A minibinder and an ABM domain, one mutation at a time

Our starting design is a 63-residue minibinder that lays its second and third helices against an ABM domain-containing protein from a Chloroflexota bacterium. Everything said here about structure and binding comes from computed predictions, not measurements.

The target sequence: MIVRALRLRVARPRVATFNALMRRQLALMREQPGLIYVRLARRILGDGGEEAILFEEWADADSLYAWVGPRLTEPRLVAGARELTEEIAVAHYEMLPEEGERDDAVDDQLPADVATPEFEGRAPGG

The starting binder: SLPPGFPELERETLAALPRVDSIGARNQLAELREAVANPGSVPEDEIRFLYRQMEKFVRKHRR

This is the structural model for those sequences.
């Protein structure tokens, strides 16, 4: 699984139109083969603009490239949305396996001779 | 710059592609080749992500 994140910056005058277009973006993307999860999140900035994150979880590289095209760093947004942004940054992440999932390319499991980690507790007597 | 193992990774990818029809693997290889041909055309962190994905492809399909 691959995570694709778009971090977008939108100036205050464009926020309402941008958010309306992004509702259409999400509706389009939900029908895309191989997309597992998509959400938009935001933070409101001191100048009244917004920083948004479009979080996408894709099943595999085949489905991701079929959506984006040949260059993954290119954003794929509904018409007009890109022009409303001041900045777009695209990043990709390998989704790490959850407990019980196996991925031979990820070696983050504890050795058999290591005690199971615990959350840090309070000092004794606390 | 590319990770030092790219020539071997490229050879193994090319050997697997005729047996495994993957648009993802073809596009990932093409992006890495672009980074070689045009330094700076692909961000370094993206190069590392693509290289990692190619390693996973090769490991999964190695004979």
């Amino acid at each position: 699984m691959i995570v694709r994140a778009l971090r977008l910056r939108v100036a205050r005058p464009r926020v309402a139109t941008f958010n309306a277009l992004m509702r259409r973006q999400l509706a389009l993307m939900r029908e895309q083969p191989g997309l597992i999860y998509v959400r938009l999140a935001r933070r409101i900035l001191g100048d009244g603009g917004e920083e948004a994150i479009l979080f996408e979880e894709w099943a595999d590289a085949d489905s991701l490239y079929a959506w984006v095209g040949p260059r993954l760093t290119e954003p794929r947004l509904v018409a007009g949305a890109r022009e409303l942004t001041e900045e777009i940054a695209v990043a990709h992440y390998e989704m790490l396996p959850e407990e019980g999932e196996r991925d031979d390319a990820v070696d983050d499991q504890l050795p058999a001779d290591v005690a199971t980690p615990e959350f840090e507790g309070r000092a004794p007597g606390g | 710059s590319l990770p030092p193992g790219f020539p071997e990774l490229e050879r193994e990818t090319l050997a697997a592609l005729p047996r495994v029809d993957s648009i993802g693997a073809r596009n990932q290889l093409a992006e890495l080749r672009e980074a070689v041909a045009n330094p700076g055309s692909v961000p370094e962190d993206e190069i590392r992500f693509l290289y990692r994905q190619m390693e996973k492809f090769v490991r999964k399909h190695r004979r």

The binder's helix 2 begins beside the target's Asp62 and runs past Tyr65 toward the loop carrying Arg71 and Leu72. Helix 3 crosses the target's strand residues Ile2, His92, Tyr93 and Glu94 and reaches Asp103 and Ala105. Each round mutates one binder residue in the parent, meaning the best design so far.

Suppose we claim that Phe49Leu would impair recognition of the target. True? True, predicted recognition is impaired. Phe49, in helix 3, rests against the target's Ile2, His92 and Tyr93. Leucine keeps the latter two but loses Ile2, and salt bridges to the target's Arg71 and Asp103 disappear elsewhere. The broad aromatic ring probably spans this patch better.

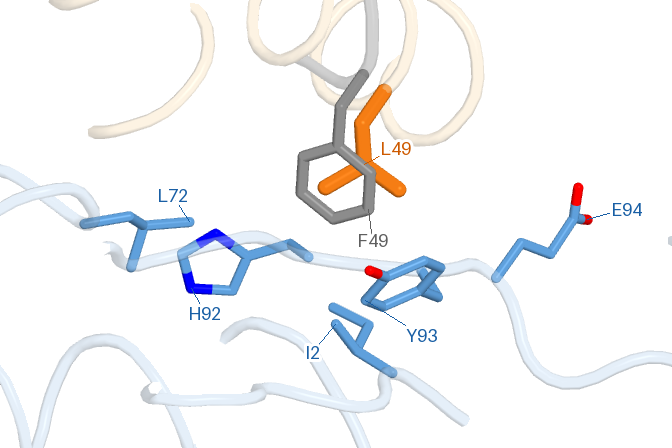
Phe49Leu, with the old side chain gray, the new one orange, and the target's Ile2, Leu72, His92, Tyr93 and Glu94 blue. In every panel, a dashed line is a polar contact in that particular model; some don't hold up in repeat predictions, and the text doesn't count them.

Relative to the parent, is Gly24Asn a tighter or a looser binder? Far looser, by prediction. Near the start of helix 2, Gly24 hydrogen-bonds through its backbone to the target's Asp62. The asparagine variant cannot be placed reliably on the target. Perhaps that close backbone approach leaves no room for a side chain.

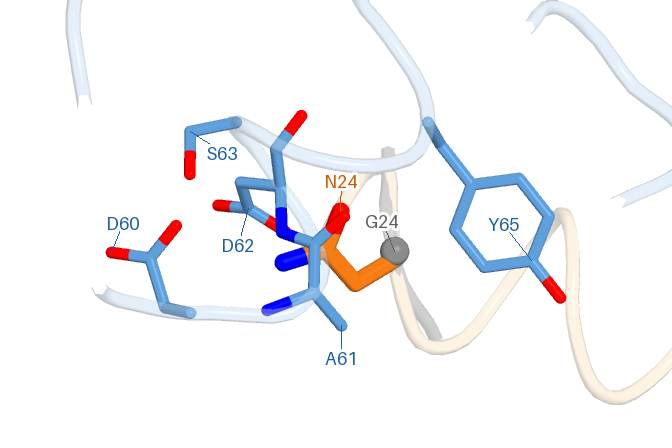
Gly24Asn laid onto the parent's pose, with the target's Asp60, Ala61, Asp62, Ser63 and Tyr65.

Is Leu50Ser an upgrade? No, a large predicted downgrade. Leu50, in helix 3, only grazes the target's Tyr65 and Leu72, and serine grazes Tyr65 alone. Some contacts form elsewhere, but the binder's Glu31 loses its hydrogen bond to Tyr65 and its packing against Tyr65 and Arg71. Hydrophobic bulk at position 50 may support the surrounding interface.

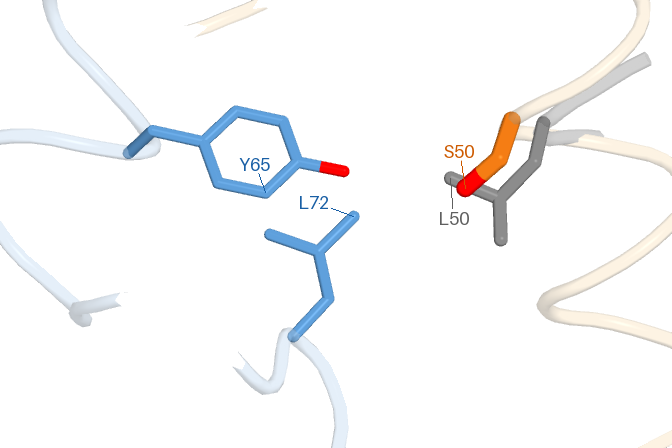
Leu50Ser beside the target's Tyr65 and Leu72.

Would Ile23His impair recognition? No, predicted recognition stays about steady. Ile23, at the head of helix 2, leans on the target's Asp62, whereas His23 makes a backbone hydrogen bond to it. The side chain here seems to matter little, and the starting design remains the parent.

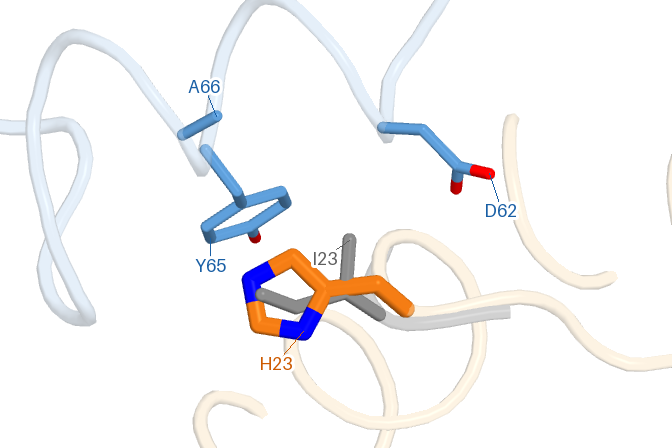
Ile23His with the target's Asp62, Tyr65 and Ala66.

Does Leu50Ile bind more tightly or more loosely than the parent? More tightly, the prediction says. Like leucine, isoleucine just brushes the target's Tyr65 and Leu72. The neighboring binder residue Phe49 now reaches Leu72, though a salt bridge to the target's Arg71 and some packing against its Ile2 and Ala105 are lost. Branching nearer the backbone may seat the helix better, but the contacts do not settle the cause. Leu50Ile is carried forward.

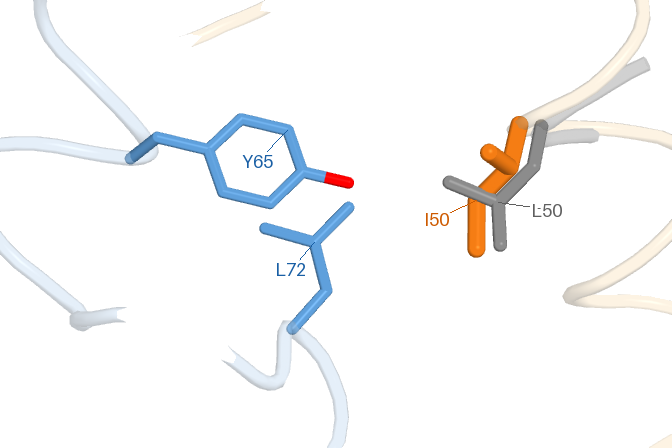
Leu50Ile beside the target's Tyr65 and Leu72.

Is Ser22Pro an upgrade? No, it is predicted to be a severe downgrade. Ser22, in the loop leading into helix 2, hydrogen-bonds to the target's Asp62. With proline, no dependable binding arrangement emerges. Proline has neither a hydroxyl nor a backbone NH to donate, so losing that bond is a plausible cause.

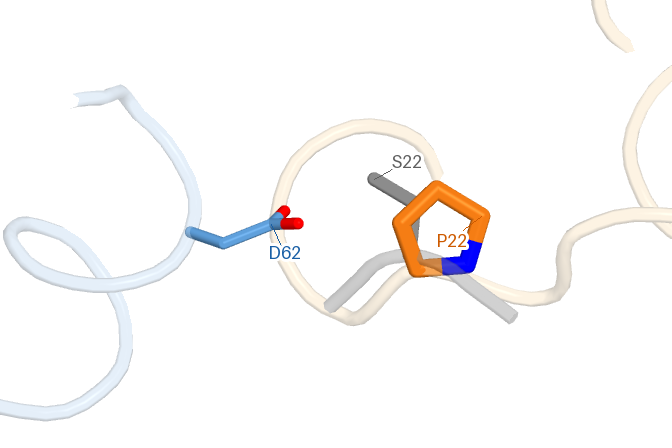
Ser22Pro laid onto the parent's pose, with the target's Asp62.

Someone says Gln28Met would impair recognition. Is that true? Not true; predicted recognition improves. Gln28, in helix 2, lies against the target's Tyr65. Methionine keeps that contact and adds the target's Ala61. A flexible nonpolar chain probably suits an aromatic ring and a methyl group better than an amide does. The parent now carries Leu50Ile and Gln28Met.

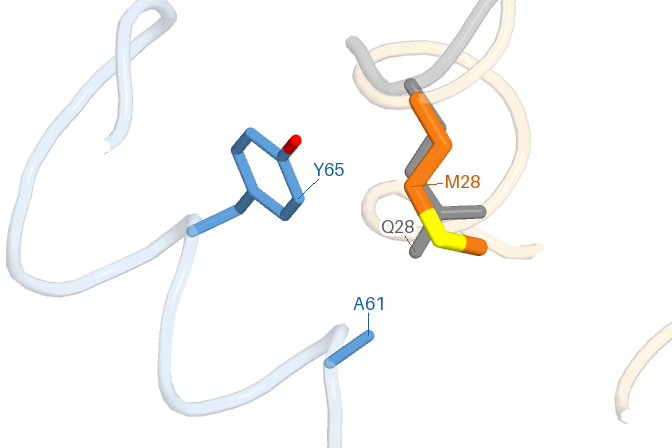
Gln28Met with the target's Ala61 and Tyr65.

Against this parent, is Glu31Ile tighter or looser? Much looser in the model. Glu31, in helix 2, hydrogen-bonds to the target's Tyr65 and the backbone of Leu72, while nestling against Tyr65 and Arg71. Isoleucine retains only the Arg71 contact. The binder's Pro43 and Glu46 also lose touch with the target's Thr73, and Glu46 loses its bond to the His92 backbone. The carboxylate may help position both helices.

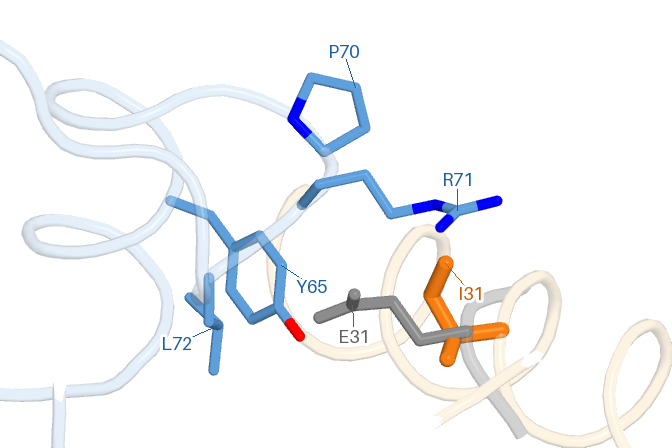
Glu31Ile with the target's Tyr65, Pro70, Arg71 and Leu72.

Is Glu31Phe an upgrade? No, a steep downgrade is predicted. The ring replaces glutamate's hydrogen bonds with no lasting contact of its own. The binder's Asn27 picks up the target's Pro70, but contacts with its Leu72, Thr73 and His92 backbone fall away elsewhere. Bulk apparently cannot substitute for polar bonding here.

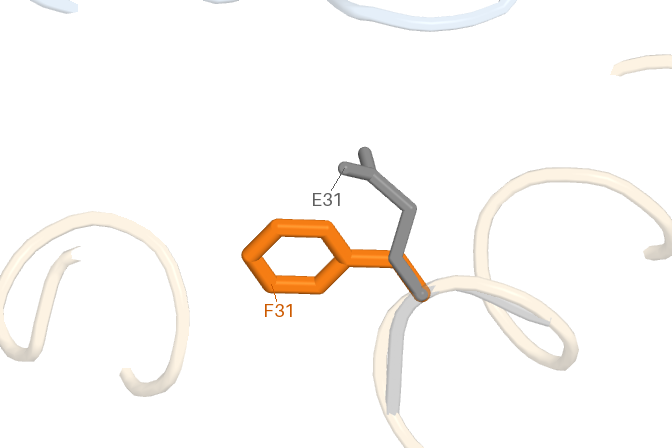
Glu31Phe, with the parent laid onto the new pose and no target residue near enough to draw.

Would Glu31Pro impair recognition? Yes, and heavily, according to the prediction. Proline keeps none of glutamate's hold on the target's Tyr65, Arg71 and Leu72. The binder's Asn27 again finds Pro70, while its Met28 leaves Ala61 and its Pro43 and Glu46 leave Thr73. Beyond removing the carboxylate, proline may distort helix 2.

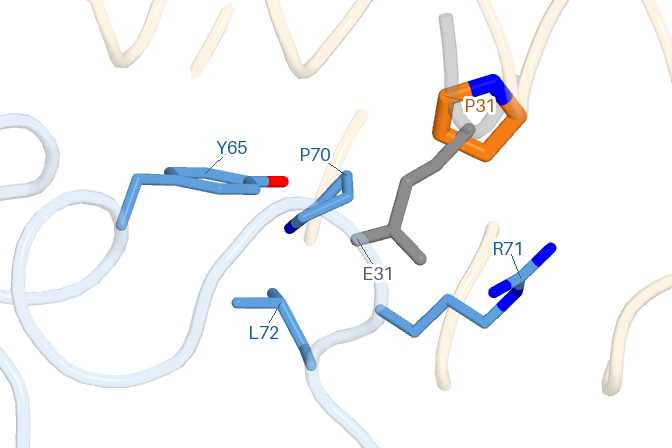
Glu31Pro with the target's Tyr65, Pro70, Arg71 and Leu72.

Is Ile50Tyr a tighter or a looser binder than the parent? Looser, as modelled. Tyrosine skims the target's Tyr65 and Leu72, as isoleucine does, and Thr73 as well. However, the binder's Phe49 loses the Leu72 contact that arrived with isoleucine. Taken with serine and leucine, this suggests that position 50 prefers a medium-sized aliphatic side chain of a particular shape.

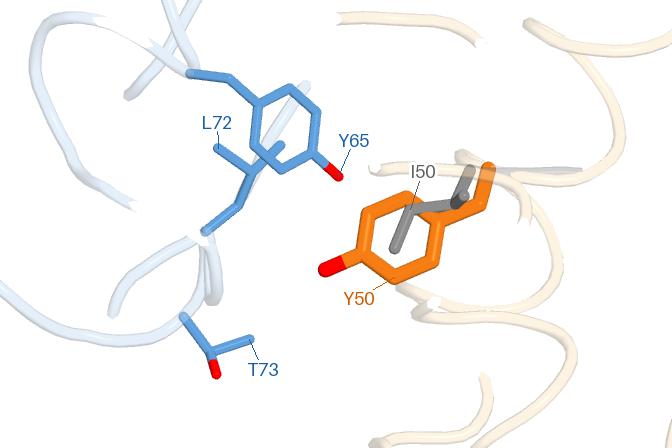
Ile50Tyr with the target's Tyr65, Leu72 and Thr73.

Is Phe49Val an upgrade? No, a major predicted downgrade. The parent's Phe49 touches the target's Ile2, Leu72, His92 and Tyr93, whereas the valine variant finds no trustworthy placement at all. Valine is shorter even than leucine, so hydrophobicity without reach seems insufficient.

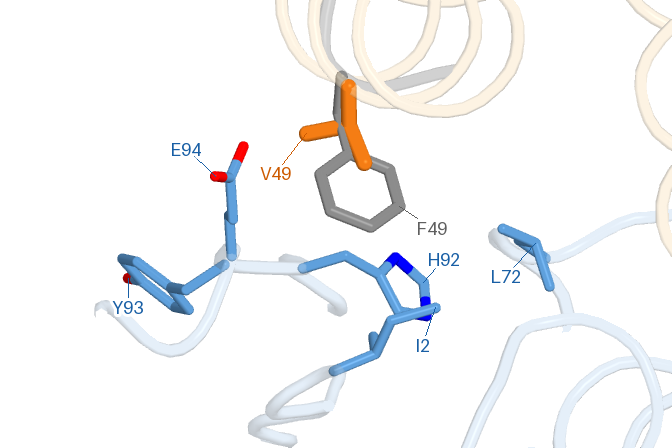
Phe49Val laid onto the parent's pose, with the target's Ile2, Leu72, His92, Tyr93 and Glu94.

Glu31Val would impair recognition: true or false? True, predicted recognition suffers greatly. Valine gives up glutamate's hydrogen bonds and makes only glancing contact with the target's Pro70 and Arg71. The binder's Glu46 also loses its hydrogen bonds to His92, and its Pro43 leaves Thr73. Every replacement tried at position 31 is nonpolar, so the missing hydrogen bonds are the likeliest shared explanation, although the role of charge itself is untested.

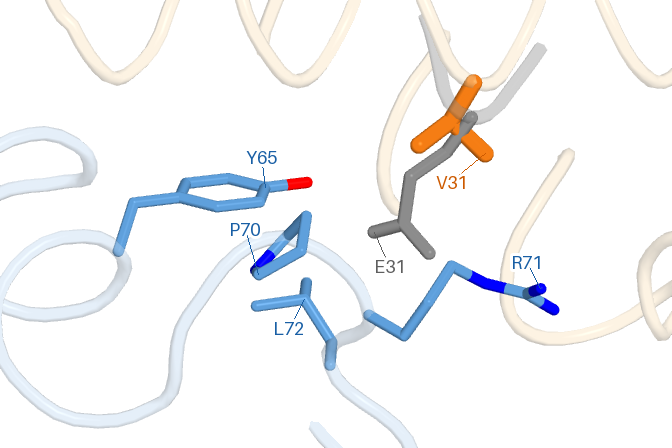
Glu31Val with the target's Tyr65, Pro70, Arg71 and Leu72.

Does Ala30Pro tighten or loosen binding? It is expected to loosen it. Neither alanine nor proline at this helix 2 position keeps contact with the target. The binder gains contacts with the target's Ala66, Pro70 and Arg71, but Met28 comes off Ala61, Glu31 stops resting on Tyr65, and Pro43 comes off Thr73. Proline probably bends the helix and displaces its neighbors.

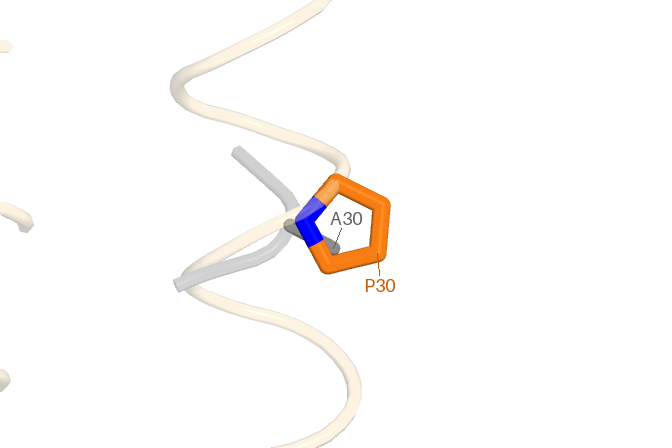
Ala30Pro, with no target residue near enough to draw.

Is Ser22Asn an upgrade? No, the prediction is a sharp downgrade. Asparagine still touches the target's Asp62, but serine's hydrogen bond is gone, and far away the binder's Arg59 loses the target's Ala105. Asparagine can donate hydrogen bonds, so polarity alone seems inadequate. Its result and proline's both suggest a need for serine's short, precisely placed hydroxyl.

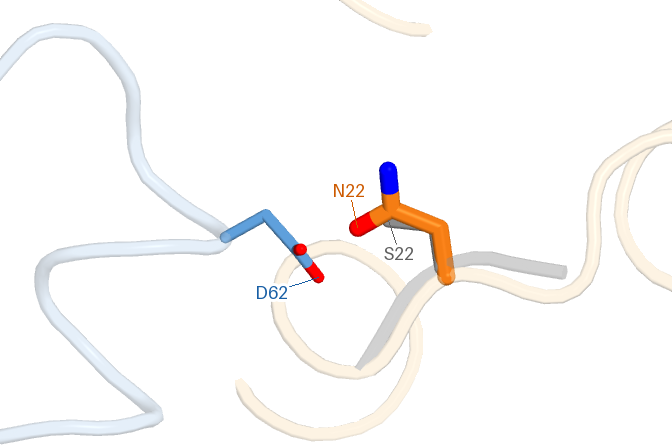
Ser22Asn beside the target's Asp62, with the parent laid onto the new pose.

Would Ala25Leu impair recognition? No, computed recognition is about unchanged. Both side chains at this helix 2 position lie at the fringe of the target's Asp62. A hydrogen bond appears between the binder's Gln53 and the target's Glu94 without evident benefit. The extra bulk seems to have little to engage, and the parent keeps alanine.

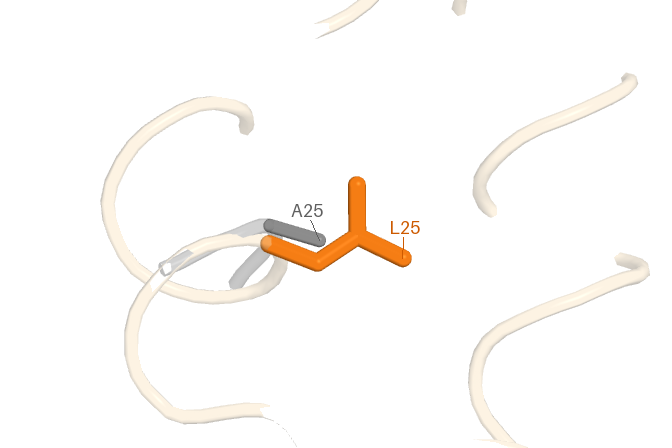
Ala25Leu, with no target residue near enough to draw.

Relative to the parent, is Arg59Leu tighter or looser? Neither; predicted affinity roughly matches. Arg59, late in helix 3, rests against the target's Ala105, and leucine lets that contact lapse. This peripheral touch apparently contributes little, and the mutation is not kept.

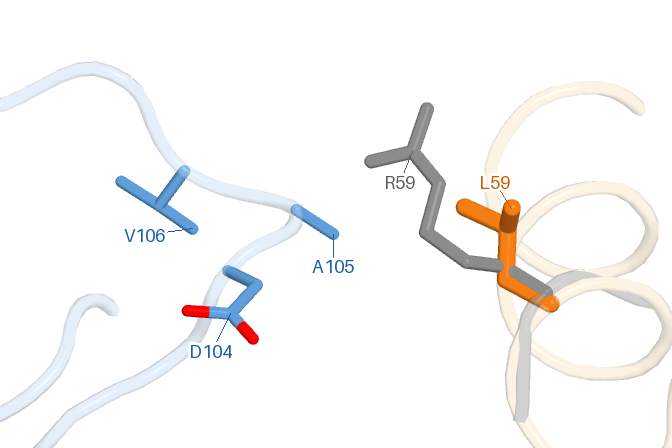
Arg59Leu with the target's Asp104, Ala105 and Val106.

The best design overall therefore carries Gln28Met and Leu50Ile. Its modelled interface is confident, and it is predicted to bind far better than the start.

Its sequence: SLPPGFPELERETLAALPRVDSIGARNMLAELREAVANPGSVPEDEIRFIYRQMEKFVRKHRR

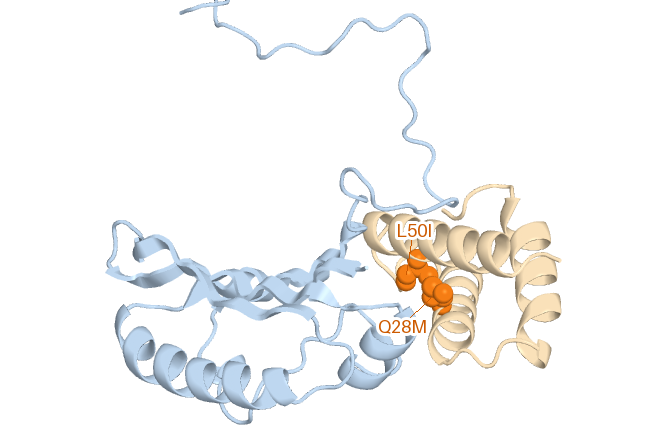
The final complex, with the target pale blue, the binder pale orange, and the side chains of Gln28Met and Leu50Ile as orange spheres.

So what does this target want from a binder? At the target's Asp62, the predictions favor a close polar fit, supplied by the hydroxyl of binder Ser22 and the backbone of Gly24. Around the target's Ala61 and Tyr65, they favor nonpolar methionine at position 28, together with glutamate at 31 to hydrogen-bond with Tyr65 and the Leu72 backbone. Over the target's Ile2, Leu72, His92 and Tyr93, they favor a broad aromatic side chain at 49, supported by isoleucine at 50.

The binder's Glu46 also hydrogen-bonds to the target's His92, and its Arg52 and Lys56 offer positive charge to the acidic patch of Glu94 and Asp103, though no round tests these positions. Positions 23, 25 and 59 each tolerate the substitution tried. The predictions argue against replacing Ser22 or Gly24, putting a nonpolar residue at 31, shrinking Phe49, making position 50 small and polar or large and aromatic, and placing proline in the middle of helix 2.